User: The target is a winged helix DNA-binding domain-containing protein from Halobacteria.

Target sequence: MVTDPREAVADLPPSAKLVFVVLENHERLTQAAIAEETLLPQRTVRYALEELREADVLHEELNIMDARQRFYSLSADEPDDDDPPVGLASESPASAR

Starting antibody Fv: VH: EVQLVQSGAEVKKPGSSVKVSCKASGYTSSVFFISWVRQAPGQGLEWMGEIVFFFDLKYYAQKFQGRVTITADESTSTAYMELSSLRSEDTAVYYCARREIGGPGALAYWGQGTLVTVSS VL: NFMLTQPHSVSESPGKTVTISCTRSSGSISDNFRQWYQQRPGSAPTTVIYRDKNFRSGVPDRFSGSIDSSSNSASLTISGLKTEDEADYYCQSYDNEEPYLVFGGGTKLTVL

Predicted starting complex, target first:
């Protein structure tokens, strides 16, 4: 059990830490909204989200109103859920640092 | 309400450095962004860089890379911008501006500006 | 990188409508436009429009923004011009590839 999600991200790249903080301050966001808040390129945001997923702190759900989008939130703020993993194929590694 | 109070005006010689402070007061979350923007007399606004307080995460405009250093002291909610190797062209008003995470339309609060004059 | 081009100055009579343009040289303004700022003489800038919507705190409804993807431009429209609207106006967009903000060159609005 993670008692402090910020400890789970302490060793992640700066871009992942920034996305984590943005998600702490919102109920849920699309990838595009995360990019706007962080000023990160979309590829860097995708990479950051994969890092957060691998750190087991990320929750993802489909936007029921637009299935082309996903909403992202932190797992500590969501009900326990067995959603299948959503892989983010990223060719842009931690370039934001 | 958020206020940004900057350090006072400075007169510097070419080749020296200046460090401008920007203290945030009022309601303050642990995470926010401080941008530094300058304006030479009669000229437009020029973005210099940005820092995120909670993480050691900084971004600099390419023009200033290598001459500007942006830092923060989270315990006092104060950001700093240091510009080195000053030239007369660096004479400007230097502003800090805060943007919030998570509000409708990321709000920018601006400091009052700090005039830095570089003269022989 | 990219540039934001604004007219150097515009002028119009009180009560009329003025539009200030902001054209992005490369990359998408509709994906990356952030804000319009107003700067009165001797003062710090203030945000008047975020994206294409009024920034509500203290901004009159006569200020409006729009984005036109086909011309890759944003516009600030001020209707019912008042003498207190005389100021410099700056648009702002950001870079797609690196964390980098760009201001337009600024437009001096004169109300005659």
């Amino acid at each position: 059990m993670v008692t402090d999600p910020r400890e789970a991200v302490a060793d992640l790249p700066p871009s992942a830490k920034l996305v984590f903080v943005v998600l702490e301050n919102h109920e849920r966001l699309t990838q595009a909204a995360i990019a706007e808040e962080t000023l990160l390129p979309q590829r860097t945001v995708r990479y950051a989200l994969e890092e957060l997923r691998e750190a087991d702190v990320l929750h993802e759900e489909l936007n029921i109103m637009d299935a082309r989008q996903r909403f992202y939130s932190l797992s500590a703020d969501e009900p326990d859920d067995d959603d299948p993993p959503v892989g983010l194929a990223s060719e842009s590694p931690a370039s934001a640092r | 309400e958020v206020q940004l109070v900057q350090s006072g005006a400075e007169v510097k010689k070419p080749g020296s450095s200046v460090k401008v402070s920007c203290k945030a007061s009022g309601y303050t979350s642990s995470v926010f962004f401080i941008s530094w923007v300058r304006q030479a007399p009669g000229q437009g606004l020029e973005w210099m860089g940005e820092i995120v307080f909670f993480f050691d995460l900084k971004y600099y405009a390419q023009k200033f890379q290598g001459r500007v250093t942006i830092t923060a002291d989270e315990s006092t909610s104060t950001a700093y911008m240091e510009l080195s190797s000053l030239r007369s062209e660096d004479t400007a008003v230097y502003y800090c501006a805060r943007r919030e995470i998570g509000g409708p339309g990321a709000l920018a609060y601006w400091g009052q500006g700090t005039l830095v004059t570089v003269s022989s | 990188n990219f540039m934001l081009t604004q007219p150097h100055s515009v002028s119009e009579s009180p009560g009329k409508t003025v539009t200030i343009s902001c054209t992005r040289s490369s990359g998408s303004i509709s994906d990356n436009f952030r804000q319009w700022y107003q700067q009165r003489p001797g003062s710090a800038p203030t945000t008047v429009i975020y994206r294409d919507k009024n920034f509500r705190s203290g901004v009159p409804d006569r200020f409006s923004g729009s984005i036109d993807s086909s011309s890759n431009s944003a516009s600030l429209t001020i209707s019912g011009l008042k003498t207190e609207d005389e100021a410099d106006y700056y648009c702002q967009s950001y870079d797609n590839e690196e964390p980098y903000l760009v201001f337009g060159g600024g437009t001096k609005l004169t109300v005659l």

Expert: Every structure and binding outcome here is a computed prediction, not a measurement.

User: I number each chain sequentially, with H: and L: marking the antibody's heavy and light chains and no prefix for the target. In the first round, would you expect L:Phe33Leu to loosen the antibody's hold?

Expert: Yes, the predicted hold loosens, so the starting design remains the parent sequence. L:Phe33, in CDR-L1, has no steady contact with the target, yet with leucine there the antibody cannot be placed reliably. The contacts do not explain why.

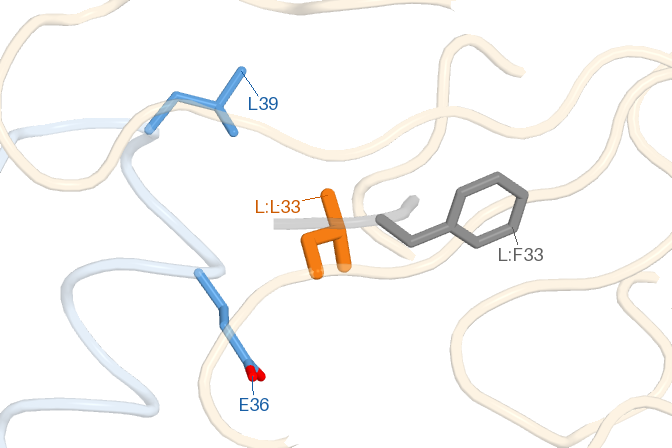
L:Phe33Leu near Glu36 and Leu39, with the old side chain in gray, the new one in orange and target residues in blue. The close-ups each come from a single predicted structure, whose polar contacts are dashed; the text goes by what most predictions agree on, which may be fewer bonds.

User: Is predicted binding lower or higher after H:Glu100Lys?

Expert: Lower, and the change is dropped. This CDR-H3 glutamate makes no lasting contact with the target, and reversing its charge leaves the binding arrangement uncertain. The effect may be indirect, perhaps through the loop's shape.

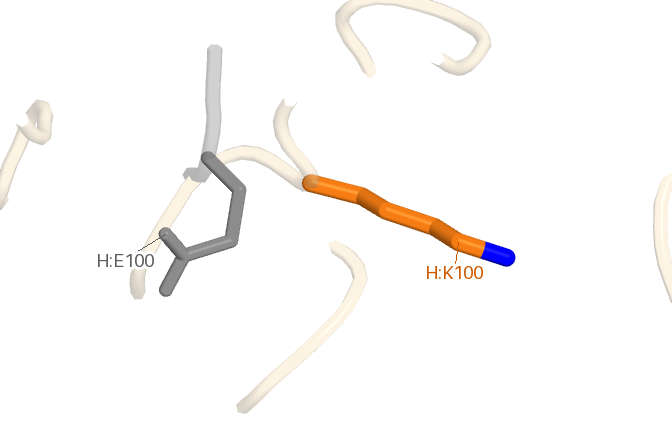
H:Glu100Lys, with no target residue close enough to be drawn.

User: Do H:Phe55Leu and L:Tyr100Gln together undermine what the parent sequence does well?

Expert: No, they improve its predicted binding, and both are carried forward. In CDR-H2, H:Phe55 lies against Lys17, Leu18 and Val21 on a target helix; the smaller leucine keeps Lys17 and Leu18. In CDR-L3, L:Gln100 grazes Leu39, whereas the tyrosine has no steady partner.

The antibody also shifts. Framework residue H:Trp47 and CDR-H2 residue H:Tyr59 settle against Leu39, and H:Tyr59 hydrogen-bonds to the Thr38 backbone. H:Arg99 leaves Leu39, and L:Arg51 loses its salt bridge to Glu36. The new seating may explain the gain, but neither change can be credited alone.

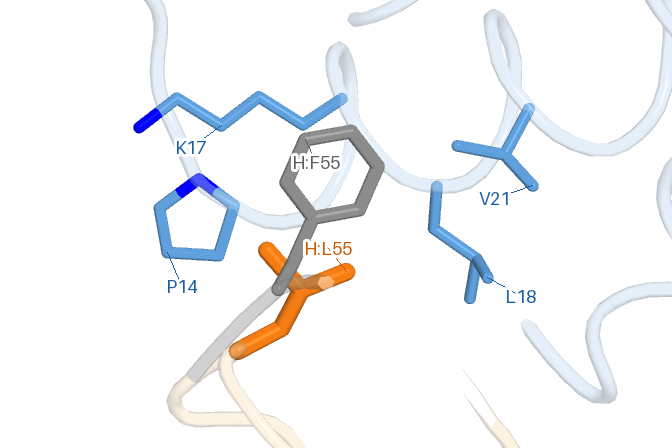
H:Phe55Leu beside target Pro14, Lys17, Leu18 and Val21.

User: Consider H:Arg99Asn with H:Gly102Ser. Does the pair raise, lower or preserve modelled binding?

Expert: It lowers it sharply in the prediction, so neither is kept. In the parent's CDR-H3, H:Arg99 hydrogen-bonds to the Glu37 backbone, while H:Gly102 brushes Asn25, His26 and Glu37. The variant has no dependable placement. Asparagine may be too short for that bond, or serine may crowd a tight spot; this round cannot separate them.

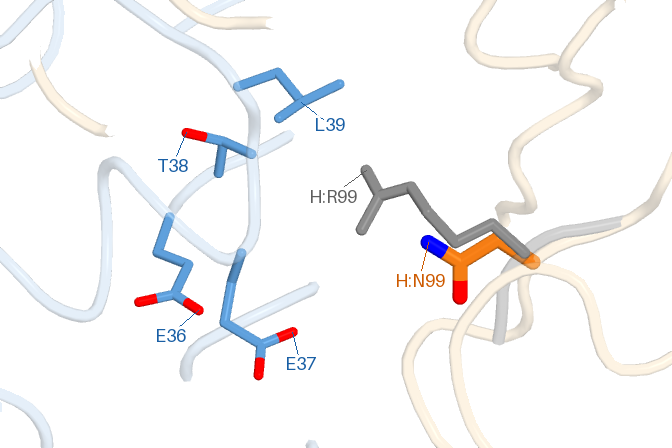
H:Arg99Asn laid onto the parent's pose, with target Glu36, Glu37, Thr38 and Leu39.

User: Would you expect H:Leu57Ser to loosen the hold?

Expert: Yes, the modelled hold is far looser, and the parent sequence stands. H:Leu57, in CDR-H2, rests on Pro14 and Leu18, and with serine no convincing complex emerges. A small polar side chain probably cannot cover this hydrophobic stretch of helix.

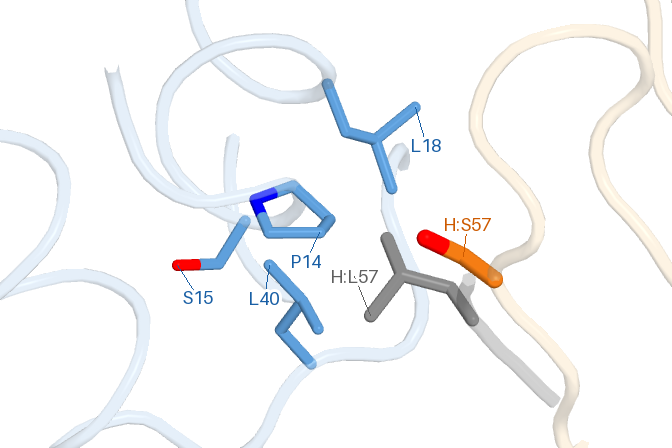
H:Leu57Ser with target Pro14, Ser15, Leu18 and Leu40.

User: Is computed binding lower or higher after L:Tyr94Ile?

Expert: It is predicted to be much higher, and the change joins the parent sequence. The CDR-L3 tyrosine contacts Ala35, Glu36 and Leu39 and hydrogen-bonds to the Ala35 backbone. Isoleucine keeps only Leu39, while nearby L:Asn96 now meets Ala35. A compact hydrophobic side chain may let the loop fit better, outweighing the lost hydrogen bond.

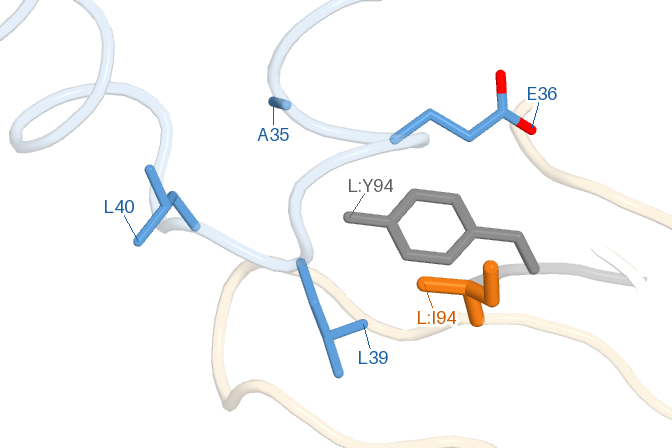
L:Tyr94Ile among target Ala35, Glu36, Leu39 and Leu40.

User: Does H:Phe33Ile undermine the new parent sequence?

Expert: Yes, predicted binding falls steeply, so phenylalanine stays. Its ring, in CDR-H1, presses against Leu18, and the isoleucine variant cannot be positioned with confidence. Being hydrophobic seems insufficient here; the ring's reach and flat face probably matter.

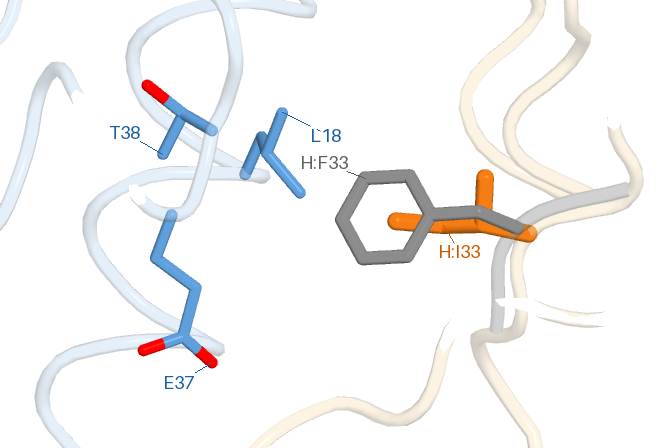
H:Phe33Ile overlaid on the parent's pose, with target Leu18, Glu37 and Thr38.

User: Consider L:Phe33Leu again, on the current parent sequence. Does it raise, lower or preserve predicted binding?

Expert: It lowers predicted binding and is set aside. By now L:Phe33 lies against Glu36 and hydrogen-bonds to it through its own backbone. Leucine still touches Glu36 but loses the bond. The ring may help hold CDR-L1 in shape, which would also fit the first round.

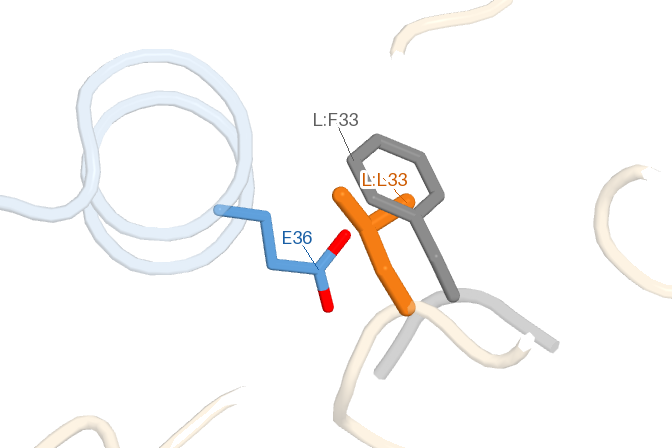
L:Phe33Leu next to target Glu36.

User: Would you expect H:Leu57Phe to loosen the hold?

Expert: Yes, the computed hold weakens greatly, and leucine is retained. Phenylalanine keeps Pro14 and Leu18 and also reaches Ser15 and Leu40, while the backbone hydrogen bond from L:Phe33 to Glu36 disappears. Although the ring touches more of the target, its bulk may disturb how the antibody sits.

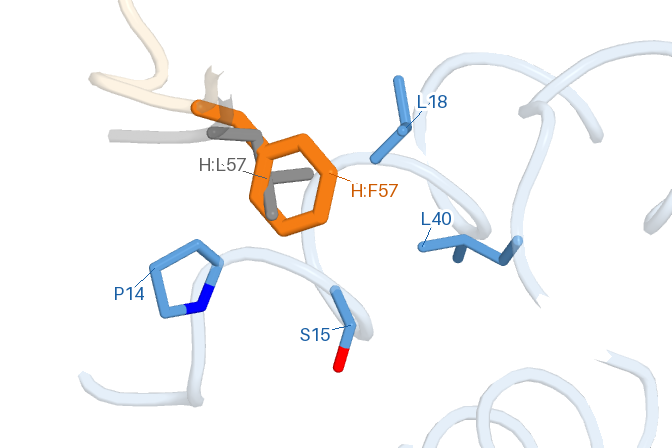
H:Leu57Phe with target Pro14, Ser15, Leu18 and Leu40.

User: Is modelled binding lower or higher after L:Phe33Tyr?

Expert: Neither; the prediction is essentially the same, and the parent sequence is kept. Tyrosine preserves both the packing and the backbone hydrogen bond with Glu36, and L:Asn32 now touches that glutamate too. Alongside the leucine results, this suggests that the ring matters and the hydroxyl adds little.

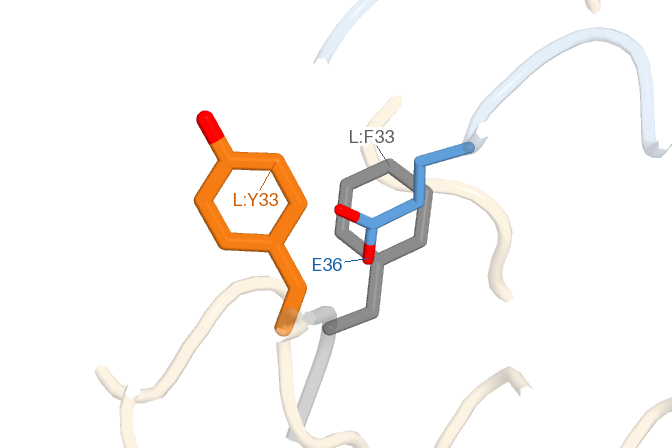
L:Phe33Tyr beside target Glu36, with the parent laid onto the new pose.

User: Does H:Leu57Ser, tried on this parent sequence, undermine what it does well?

Expert: Yes, expected binding is again far weaker, and the change is discarded. Leucine's contact with Pro14 and Leu18 gives way to a complex with no reliable arrangement. With serine and phenylalanine both faring badly, this site appears to need a medium-sized hydrophobic side chain.

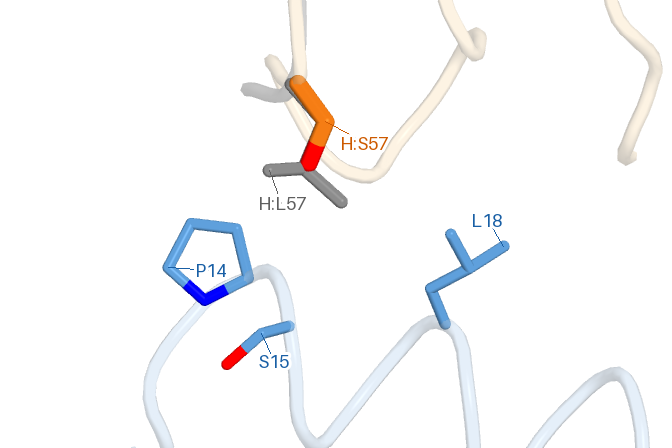
H:Leu57Ser laid onto the parent's pose, with target Pro14, Ser15 and Leu18.

User: Consider L:Pro99Glu. Does it raise, lower or preserve computed binding?

Expert: It raises predicted binding and is carried forward. The CDR-L3 proline sits against Leu39 and Pro41 in a target loop. Glutamate keeps Pro41 and forms a salt bridge with Arg97. The gain could come from the charge pairing or from freeing the backbone of proline's constraint. L:Phe33 loses its backbone hydrogen bond to Glu36, so that bond seems dispensable.

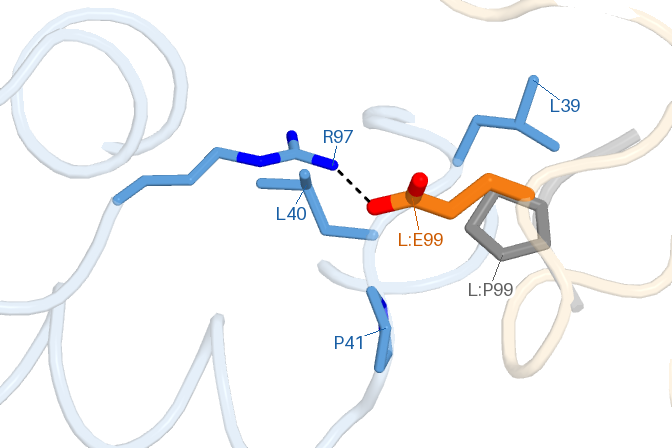
L:Pro99Glu with target Leu39, Leu40, Pro41 and Arg97.

User: Would you expect L:Glu99Met to loosen the hold?

Expert: No, the predicted hold is about the same, and glutamate stays in the parent sequence. Methionine keeps the Pro41 contact without the salt bridge to Arg97. The previous gain may therefore owe more to replacing proline than to adding charge.

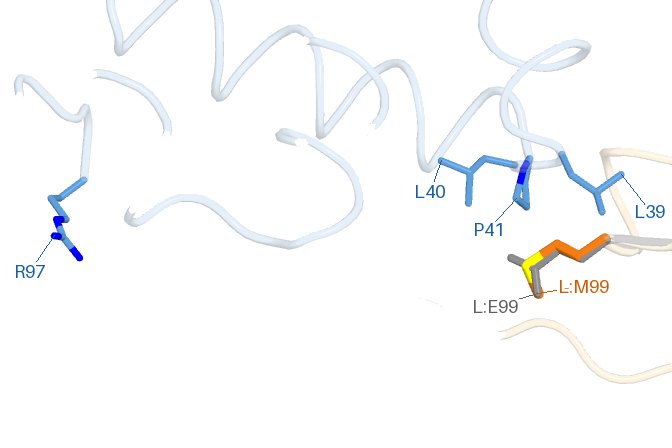
L:Glu99Met with target Leu39, Leu40, Pro41 and Arg97.

User: Is predicted binding lower or higher after H:Tyr59Leu with L:Asn96Asp?

Expert: Far lower in the prediction, so both are dropped. H:Tyr59 hydrogen-bonds to the Thr38 backbone and lies against Leu39 and Leu40, whereas leucine makes no stable contact. L:Asn96 touches Ala35 and Leu39 and hydrogen-bonds to the Leu40 backbone; aspartate, lacking the amide donor, only skims Pro41.

Elsewhere, H:Arg99 regains Leu39, but H:Trp47 loses it, and L:Glu97 loses both Pro41 and its hydrogen bond to the Gln42 backbone. The grip around this target loop seems to unravel, though either change or both could be responsible.

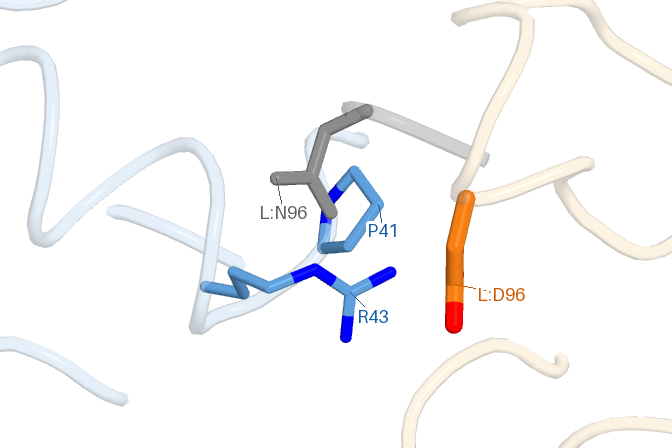
L:Asn96Asp near target Pro41 and Arg43, with the parent laid onto the new pose.

User: Does H:Val52Leu undermine the parent sequence?

Expert: Yes, modelled binding drops heavily, and valine remains. H:Val52, in CDR-H2, nestles against Leu18, while the leucine variant finds no well-defined position on the target. A longer, differently branched side chain may not fit among the other residues surrounding Leu18.

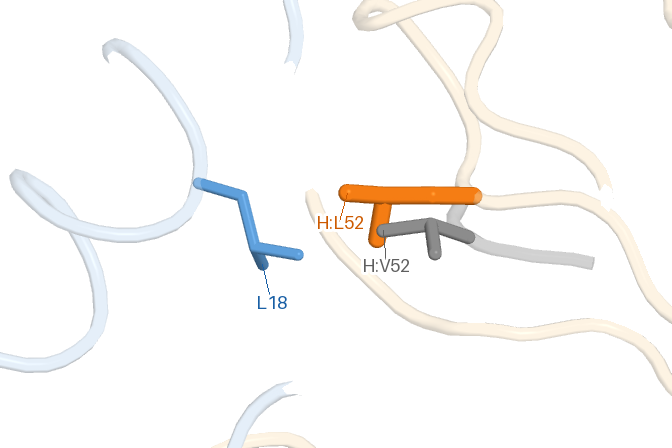
H:Val52Leu beside target Leu18.

User: Which design comes out best overall?

Expert: The one carrying H:Phe55Leu, L:Tyr100Gln, L:Tyr94Ile and L:Pro99Glu. It is predicted to bind far better than the start, with a confidently modelled interface.

Its sequence is: VH: EVQLVQSGAEVKKPGSSVKVSCKASGYTSSVFFISWVRQAPGQGLEWMGEIVFFLDLKYYAQKFQGRVTITADESTSTAYMELSSLRSEDTAVYYCARREIGGPGALAYWGQGTLVTVSS VL: NFMLTQPHSVSESPGKTVTISCTRSSGSISDNFRQWYQQRPGSAPTTVIYRDKNFRSGVPDRFSGSIDSSSNSASLTISGLKTEDEADYYCQSIDNEEEQLVFGGGTKLTVL

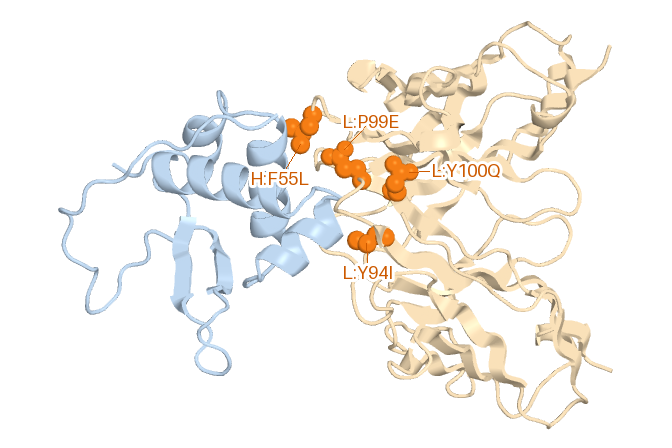
The whole final complex, with the target in pale blue, the antibody in pale orange and side chains that differ from the start as orange spheres.

User: What does this target want from a binder?

Expert: The predictions favor closely fitted hydrophobic side chains around Leu18: an aromatic ring at H:33, valine at H:52 and leucine at H:57. Leucine also serves at H:55, though it is only tried in a pair.

Around Leu39, they favor compact L:Ile94, with H:Trp47 and L:Leu101 alongside. They also favor keeping H:Tyr59, H:Arg99 and L:Asn96, which hydrogen-bond to the target backbone, although that evidence comes from paired changes. In the best design, Glu36 forms salt bridges with L:Arg34 and L:Arg51, neither of which is varied. Phenylalanine or tyrosine suits L:33, and glutamate or methionine suits L:99 beside Pro41.

The predictions argue against serine or a bulky ring at H:57, a longer side chain at H:52, aliphatic replacements at H:33 or L:33, and charge reversal at H:100. Overall, they appear to reward fit more than added contact.